The target is limonene-1,2-epoxide hydrolase, a bacterial enzyme that opens an epoxide ring with water. The binding site lies mainly on its helices and mixes hydrophobic side chains with polar and charged ones. The binder is a helical miniprotein of 64 residues.

Target sequence: MNNTTRALKFIEHWNNRDIDGIMDAMTDDCFYHNIPMDPQRGKEEIRPSLEAFIQMASNIEWIVHNIAENSDGIVLTERTDRFEINGQWMDILVMGVMEFKDGLICNWRDYFDMKAYEAETAKVLG

Starting binder sequence: MTPEEKKERKKKLIKLVRKTVEAEKKGASPEVLEKIKDEARKLAENKEDLDPQEIFLFAAILNA

A model of the two together, with the target as the first chain:
């Protein structure tokens, strides 16, 4: 199984709101960085941060527009990450990078516009 | 608030989200959930404005 398929399965866990599937796809010491924010390391920090989005959202729809894998097995994605919160959709345009170790994500970085993120959260959190 | 103090507040909010999720899974009473929300409110009341990540963590706790 190539890392492109692993990345798409990871995104499917998000669409199914499957926090256990999301966490099981990562190494124990995984590095997670929403680039405009502070990085997080290890499942103890990462899990509650991801659970906050899953708890707030009634629906999640991560749409992959483009995906590529380089010769080192690093996966690049162009996505729209959608969360339905309080009856409204929060849409974030994201360029993501996933690095793998032994078939698990060991480094996950998401690049996005922080002003756009702030506007979307203000819209859905009121 | 110093950058170090903001990082500590964020860590505390992350722990409270975990506590909230676990309490909900166990069917905790509204009184137990409210105590967790009160802890989160104290973190926000006595500190400078929350950053965007903290805003979402705080909202998730209060929505429980």
């Amino acid at each position: 199984m190539n890392n492109t398929t692993r990345a798409l399965k990871f995104i499917e866990h998000w669409n199914n709101r499957d926090i256990d599937g999301i966490m099981d796809a990562m190494t124990d010491d995984c590095f997670y960085h929403n680039i405009p924010m502070d990085p997080q390391r290890g499942k103890e920090e990462i899990r509650p941060s991801l659970e906050a989005f899953i708890q707030m959202a009634s629906n999640i729809e991560w749409i992959v527009h483009n995906i590529a894998e380089n010769s080192d097995g690093i996966v690049l994605t162009e996505r729209t990450d959608r969360f339905e919160i309080n009856g409204q959709w929060m849409d974030i345009l994201v360029m993501g990078v996933m690095e793998f170790k032994d078939g698990l994500i060991c480094n996950w970085r998401d690049y996005f516009d922080m002003k756009a993120y702030e506007a979307e959260t203000a819209k859905v959190l009121g | 608030m110093t950058p170090e103090e903001k990082k500590e507040r964020k860590k505390k909010l992350i722990k409270l989200v975990r506590k909230t999720v676990e309490a909900e899974k166990k069917g905790a009473s509204p009184e137990v959930l409210e105590k967790i929300k009160d802890e989160a409110r104290k973190l926000a009341e006595n500190k400078e404005d929350l950053d965007p990540q903290e805003i979402f963590l705080f909202a998730a706790i209060l929505n429980a």

All structures here are models, so every effect on binding is a prediction and not a measurement.

At the start, the binder's first helix lies against target Pro48, Glu51 and Ala52, while its third helix meets a hydrophobic patch that includes target Phe53, Met56 and Leu125. Mutations are always in the binder, and each variant is compared with the working design, the best one so far.

We begin with Leu33→Ile, whose predicted hold on the target is neither firmer nor looser than that of the starting design. This position is in the second helix, where neither side chain keeps up any contact with the target. Leu33 stays.

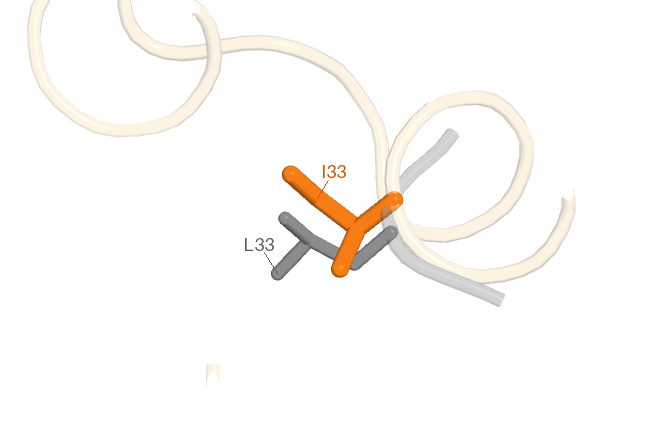
Leu33→Ile, with the old side chain in gray and the new in orange; target residues, blue in these close-ups, are too distant to appear here. In every panel, a dashed line is a polar contact in that particular model; only those that persist from model to model count as bonds in the text.

With Lys6→Arg, Pro52→Ile and Phe56→Trp in place, predicted binding rises. Position 6 has no lasting target contact either way. In the third helix, Ile52 keeps the proline's contacts with target Met114, Tyr117 and Glu118 and adds Met37 and Thr121. Trp56 gives up target Ala52 but keeps Phe53, Met56, Ile85 and Leu125, reaches Met90, Thr121 and Val124, and hydrogen bonds to Tyr117 and Thr121. Its larger ring, carrying an NH group, plausibly suits a hydrophobic pocket with hydroxyls in its wall. The credit cannot be divided, and all three mutations enter the working design.

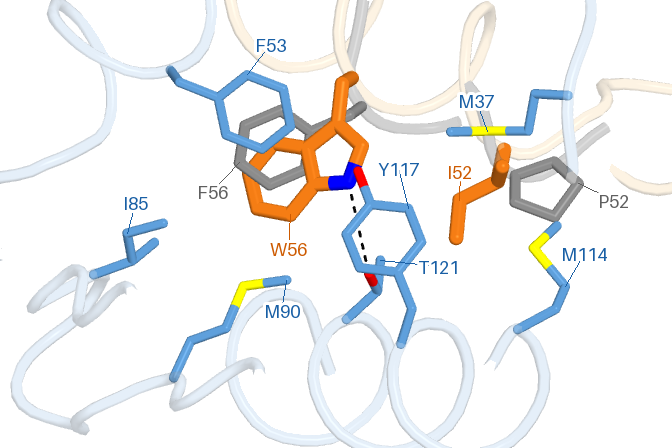
Phe56→Trp and Pro52→Ile among target Met37, Phe53, Ile85, Met90, Met114, Tyr117 and Thr121.

For Ile52→Phe, Ala59→Ser and Ala64→Ile, the computed binding outlook is strongly negative. Phe52 loses target Met37, Ser59 loses target Leu125, and the terminal residue only grazes target Gln55 before and after. The binder's Trp56 also loses its hydrogen bond to target Thr121 and its contact with Val124. A rigid ring or a polar group nearby may unsettle the tryptophan, and the variant is dropped.

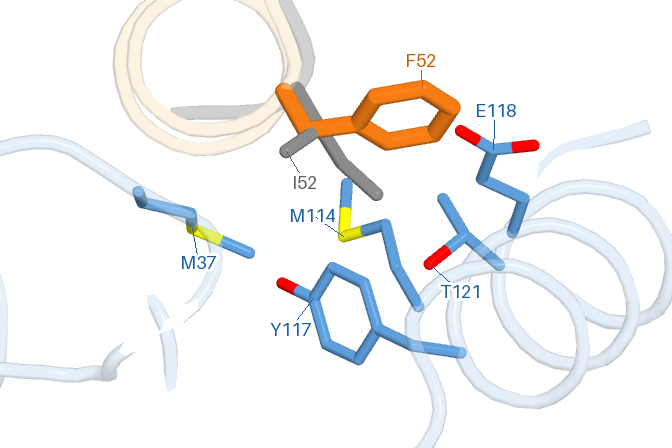
Ile52→Phe beside target Met37, Met114, Tyr117, Glu118 and Thr121.

The combination Lys10→Asp, Ile52→Met and Gln53→Met is predicted to reduce affinity sharply. Its placement on the target is too uncertain to read new contacts from. In the working design, Lys10 forms a salt bridge with target Asp38, and Gln53 touches target Met37 and hydrogen bonds to the Asp38 backbone. An aspartate would face a like charge, and methionine cannot supply that hydrogen bond, though Met52 may share the blame.

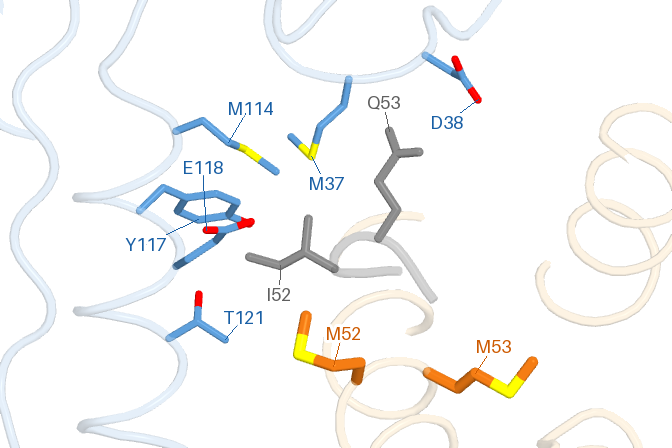
Ile52→Met and Gln53→Met, overlaid on the earlier design's pose, near target Met37, Asp38, Met114, Tyr117, Glu118 and Thr121.

Val17→Met, Glu24→Gln and Ile55→Leu together render the binder more potent in the prediction. In the first helix, Val17 touches only target Pro48, whereas the longer, flexible methionine also covers Glu51 and Ala52. Gln24 brushes target Gln55, and Leu55 turns a marginal contact with target Leu125 into real packing. Broader coverage probably outweighs the binder's Arg18 losing target Pro48. All three are carried forward.

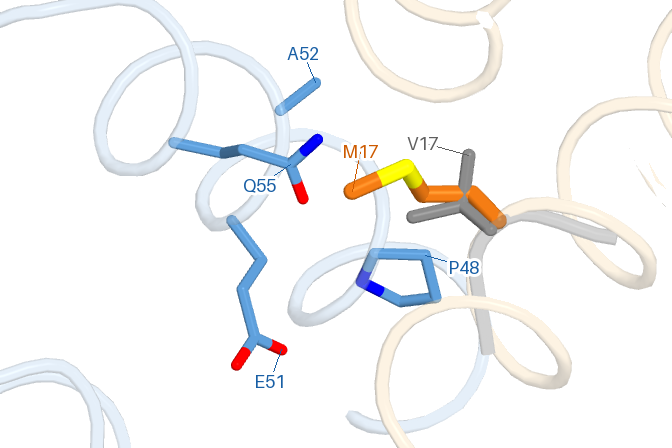
Val17→Met with target Pro48, Glu51, Ala52 and Gln55.

Judged against this working design, the variant with Met17→Arg, Ala59→Lys and Asn63→Arg has a much looser predicted hold. Arg17 trades packing on target Glu51 and Ala52 for hydrogen bonds to Gln55 and the Glu51 backbone. Arg63 adds bonds to target Asn86 and the Met56 backbone. However, Lys59 loses target Leu125, and the binder's Trp56 again loses Val124 and its bond to Thr121. New hydrogen bonds apparently do not repay placing charges against a largely nonpolar surface.

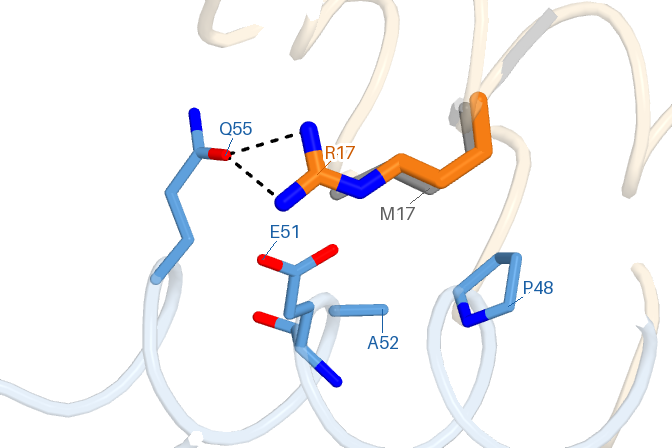
Met17→Arg near target Pro48, Glu51, Ala52 and Gln55.

With Met17→Ala, Gln24→Phe and Leu57→Phe, modelled binding falls. Ala17 loses all the methionine's contacts, and Phe24 makes no lasting ones. Phe57 does settle against target Pro48 and Ser49, which the leucine only skims, but the binder's Ile52 loses target Met37 and Met114, and the Lys10 salt bridge goes. Added bulk in one place seems not to replace packing removed elsewhere.

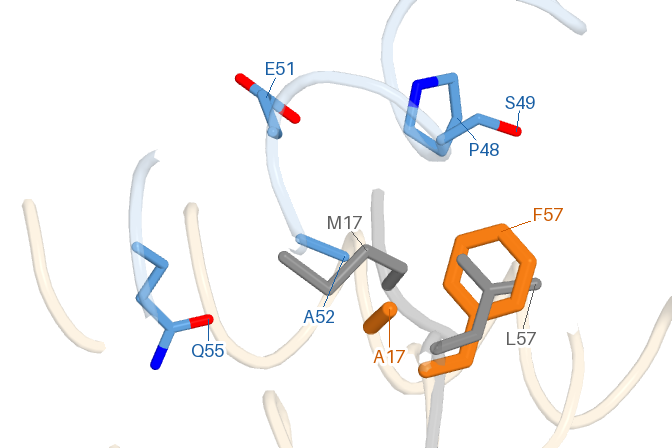
Leu57→Phe and Met17→Ala beside target Pro48, Ser49, Glu51, Ala52 and Gln55.

The predicted outlook for Val21→Gln, Gln24→Leu and Leu55→Phe is neutral. Gln21 keeps target Glu51 and adds a hydrogen bond to Gln55, while position 24 remains marginal. Phe55 adds target Thr121 to its contact with Leu125, but the binder's Trp56 loses Val124 and its Ala59 loses Leu125. Gains and losses may cancel, and the working design stands.

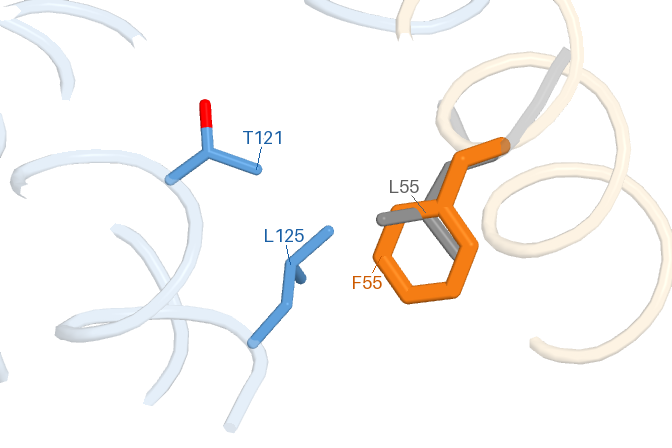
Leu55→Phe against target Thr121 and Leu125.

Ile14→Lys, compared with the working design, is predicted to enhance affinity. The isoleucine in the first helix touches only target Pro48. Lysine retains that contact, lies along target Glu45 and forms a salt bridge with it, and hydrogen bonds to Gln40. Its hydrocarbon stem and charged tip seem well matched to a proline next to an acid. The gain comes despite losing the bridge from binder Lys10 to target Asp38, and it belongs to this one mutation. Lys14 is kept.

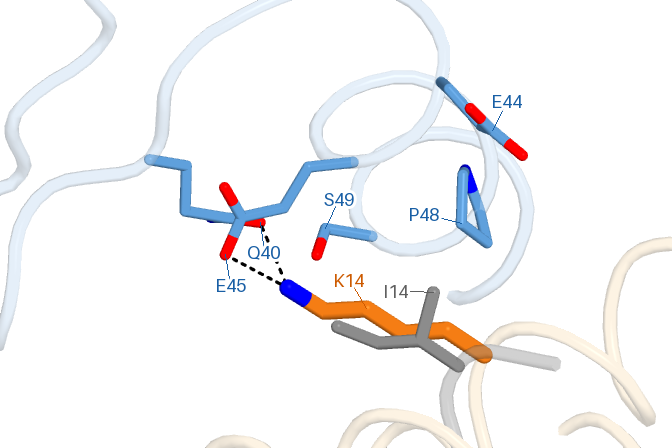
Ile14→Lys among target Gln40, Glu44, Glu45, Pro48 and Ser49.

Lys14→Arg leaves the binder neither more nor less potent in the model. Arginine preserves the Glu45 salt bridge and Pro48 contact on the target. The Gln40 hydrogen bond disappears, while binder Lys10 regains target Asp38. Either long, positive side chain appears to serve, and the lysine stays.

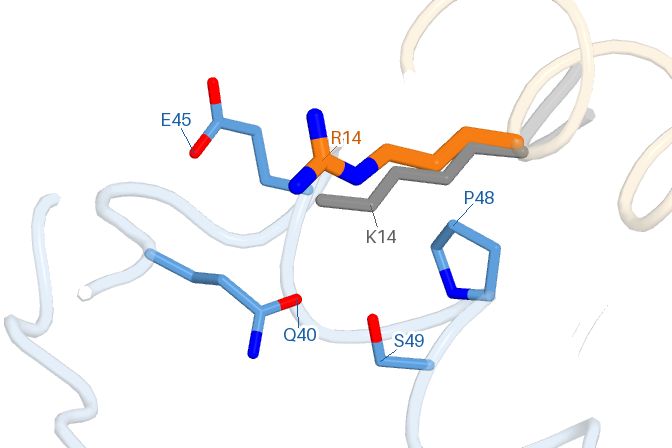
Lys14→Arg with target Gln40, Glu45, Pro48 and Ser49.

With Arg18→Gln, Trp56→Gln and Asn63→Ile, the expected hold on the target is looser. Gln18 hydrogen bonds to the backbone of target Glu44 but lacks the arginine's salt bridge to Glu51. Ile63 touches target Met56, as the asparagine does. Gln56 keeps both of the tryptophan's hydrogen bonds, yet loses target Ile85, Met90, Val124 and Leu125. This suggests that hydrogen bonds alone cannot stand in for the ring.

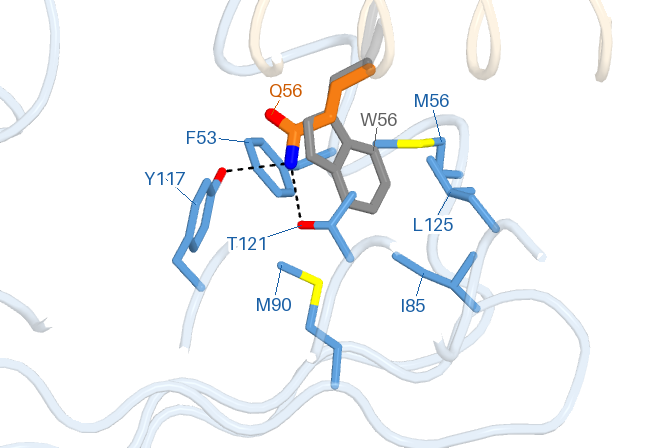
Trp56→Gln amid target Phe53, Met56, Ile85, Met90, Tyr117, Thr121 and Leu125.

Once Lys14→Leu, Ile52→Pro and Trp56→Phe are introduced, predicted binding falls. Leu14 packs against target Glu45, Pro48 and Ser49 but cannot form a salt bridge. The other two mutations restore starting residues. Pro52 touches only target Met114, and Phe56 loses both hydrogen bonds along with packing on target Met90, Thr121 and Val124. Any of these losses could contribute.

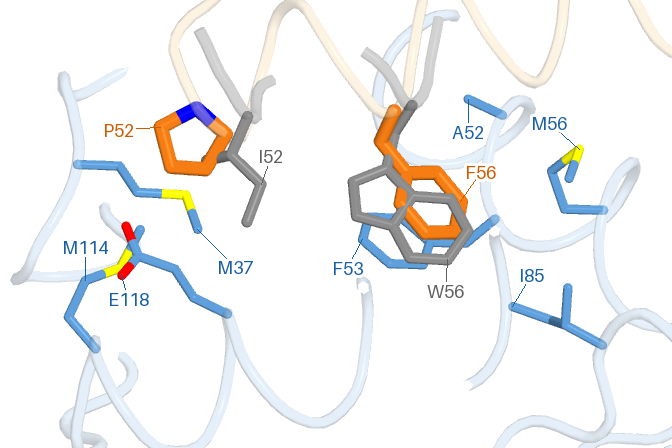
Trp56→Phe and Ile52→Pro near target Met37, Ala52, Phe53, Met56, Ile85, Met114 and Glu118.

For Ala60→Val alone, the computed outlook is negative. Both side chains sit in the third helix against target Ala52, Gln55 and Met56, so the local contacts do not explain the result. The branched valine may crowd a close approach, and it also favors a helix less than alanine does. Contacts shift along the first helix too, where Met17 loses target Gln55. Ala60 stays.

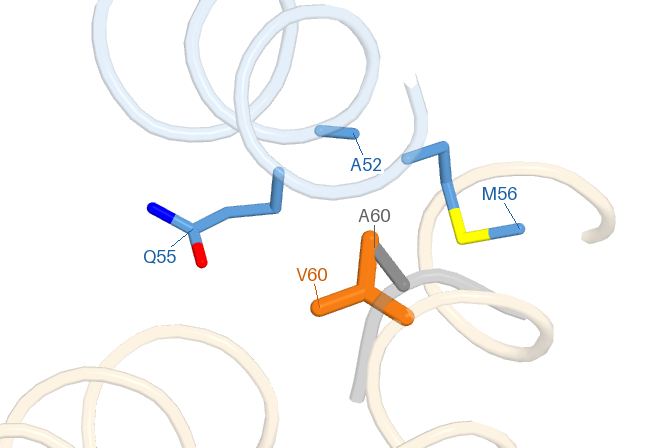
Ala60→Val against target Ala52, Gln55 and Met56.

Trp56→Asn, Leu57→Val and Asn63→Thr are together predicted to reduce affinity. Asn56 retains only a contact with target Phe53 and a hydrogen bond to Tyr117. Val57 no longer reaches target Pro48, and Thr63 exchanges packing on target Met56 for a hydrogen bond to Gln55. The mostly emptied pocket is the likeliest cause.

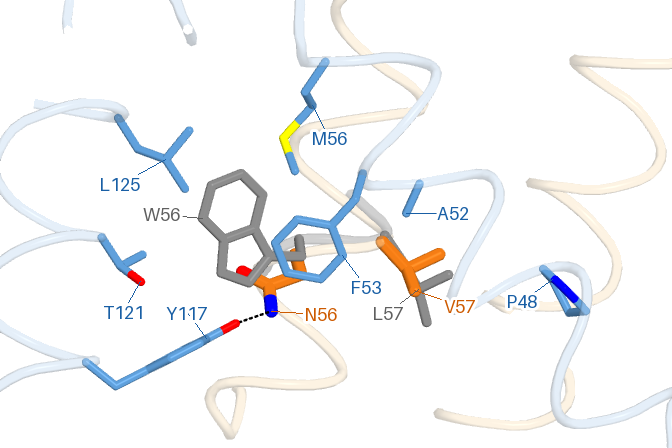
Trp56→Asn and Leu57→Val with target Pro48, Ala52, Phe53, Met56, Tyr117, Thr121 and Leu125.

Arg18→Leu, Ala60→Val and Asn63→Ile render the binder far less potent in the prediction, and no reliable bound arrangement emerges. Leucine cannot keep the arginine's salt bridge to target Glu51, and Val60 is already unfavorable by itself. The two may compound each other, but without a trustworthy structure the cause remains open.

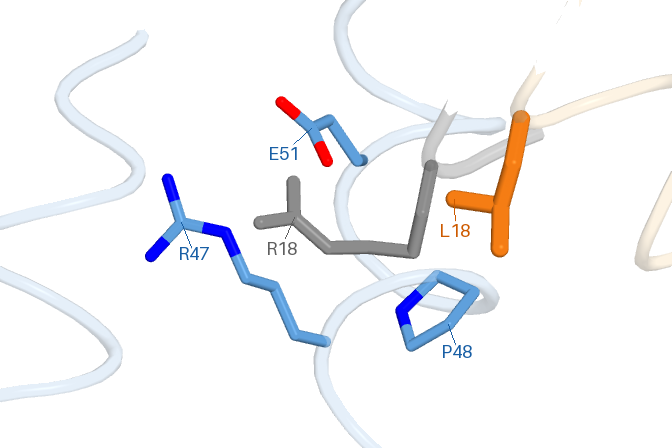
Arg18→Leu near target Arg47, Pro48 and Glu51.

Judged against the working design, the variant with Lys14→Met, Met17→Gln and Asn63→Gln has a looser modelled hold. Met14 still packs on target Glu45 and Pro48 but has neither the salt bridge nor the Gln40 hydrogen bond. Gln17 bonds to target Gln55 while losing Glu51 and Ala52, and position 63 keeps target Met56. The first helix appears to do better with charge at 14 and nonpolar surface at 17.

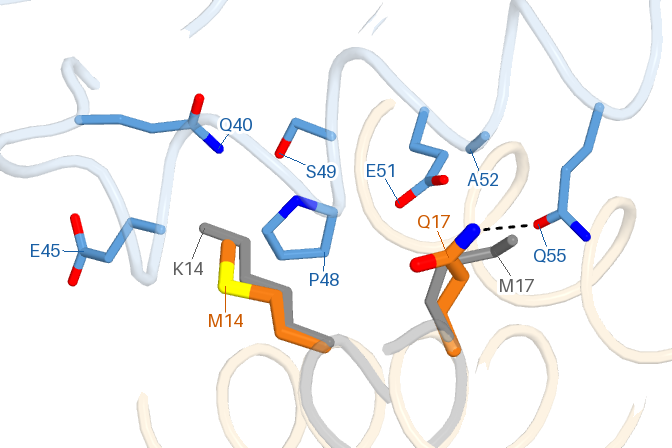
Lys14→Met and Met17→Gln beside target Gln40, Glu45, Pro48, Ser49, Glu51, Ala52 and Gln55.

With Lys14→His, Ile52→Val and Ala59→Met in place, computed binding falls. His14 hydrogen bonds to target Gln40 and Ser49 but loses Glu45. The shorter Val52 misses target Glu118 and Thr121. Met59 keeps target Met56 but loses Leu125, just as serine and lysine do at this position. No single mutation can be blamed.

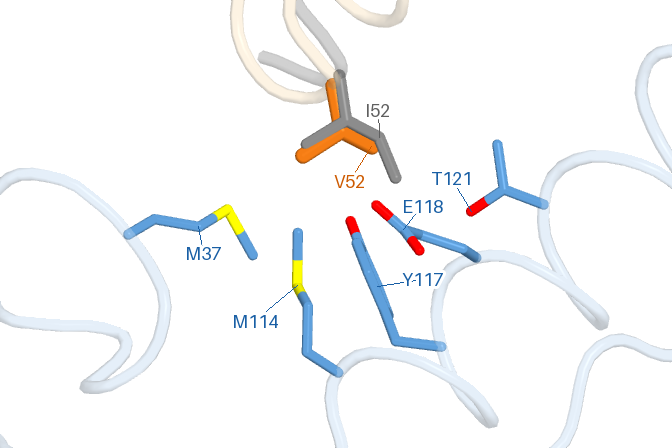
Ile52→Val with target Met37, Met114, Tyr117, Glu118 and Thr121.

The predicted outlook for Lys14→Arg, Met17→Phe and Trp56→Ile is negative. Arg14 keeps its salt bridge and is neutral when tested alone, and Phe17 covers the same target residues as the methionine. Suspicion therefore falls on Ile56, which touches only target Ala52 and Phe53 and makes no hydrogen bonds. Being hydrophobic is seemingly not enough here without the reach.

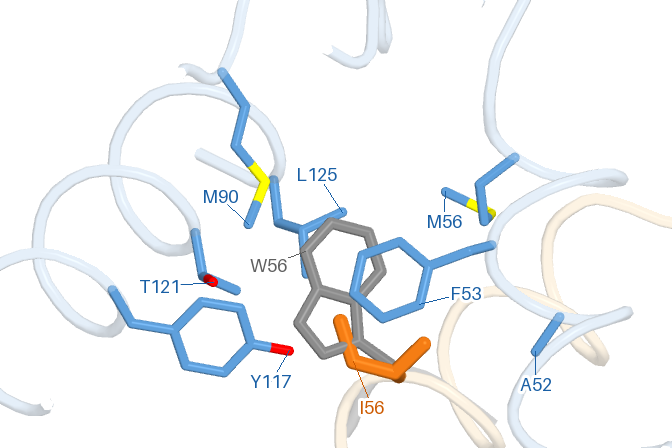
Trp56→Ile near target Ala52, Phe53, Met56, Met90, Tyr117, Thr121 and Leu125.

Leu57→Ile, Ala60→Gly and Asn63→Ile are predicted to preserve affinity. Ile57 loses target Pro48, and Gly60 only brushes the alanine's partners. Meanwhile, Ile63 packs on target Gln55 as well as Met56, and binder Gln24 gains a hydrogen bond to that same glutamine. In this company, shrinking position 60 is tolerated, which fits the idea that space there is tight. The working design is unchanged.

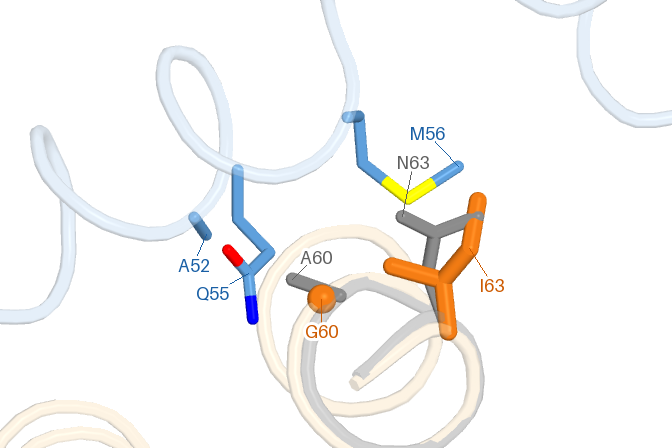
Ala60→Gly and Asn63→Ile against target Ala52, Gln55 and Met56.

The best design overall thus carries Lys6→Arg, Ile14→Lys, Val17→Met, Glu24→Gln, Pro52→Ile, Ile55→Leu and Phe56→Trp. It is predicted to bind far better than the starting design, and its interface is modelled with confidence.

Final binder sequence: MTPEERKERKKKLKKLMRKTVEAQKKGASPEVLEKIKDEARKLAENKEDLDIQELWLFAAILNA

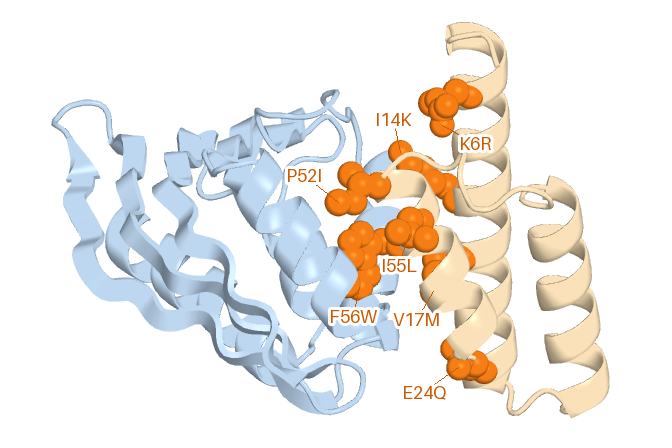
The final complex, with the target in pale blue, the binder in pale orange and the side chains that differ from the start as orange spheres.

On the binder's third helix, the predictions favor tryptophan at 56, filling the target's hydrophobic pocket while hydrogen bonding to Tyr117 and Thr121. Beside it they favor isoleucine at 52, spanning target Met37 to Thr121, leucine or possibly phenylalanine at 55, and small residues at 59 and 60, with alanine serving at both. On the first helix they favor lysine or arginine at 14 for target Glu45, a long nonpolar side chain such as methionine at 17 over target Pro48 and Ala52, and arginine at 18 for target Glu51.

The predictions disfavor smaller residues at 56, loss of the positive charge at 14, valine at 60, and short or polar residues at 17. Variants that replace Ala59 or Arg18 also fare badly. The evidence is cleanest at positions 14 and 60, where single mutations isolate an effect, and elsewhere it rests on mutations made in groups.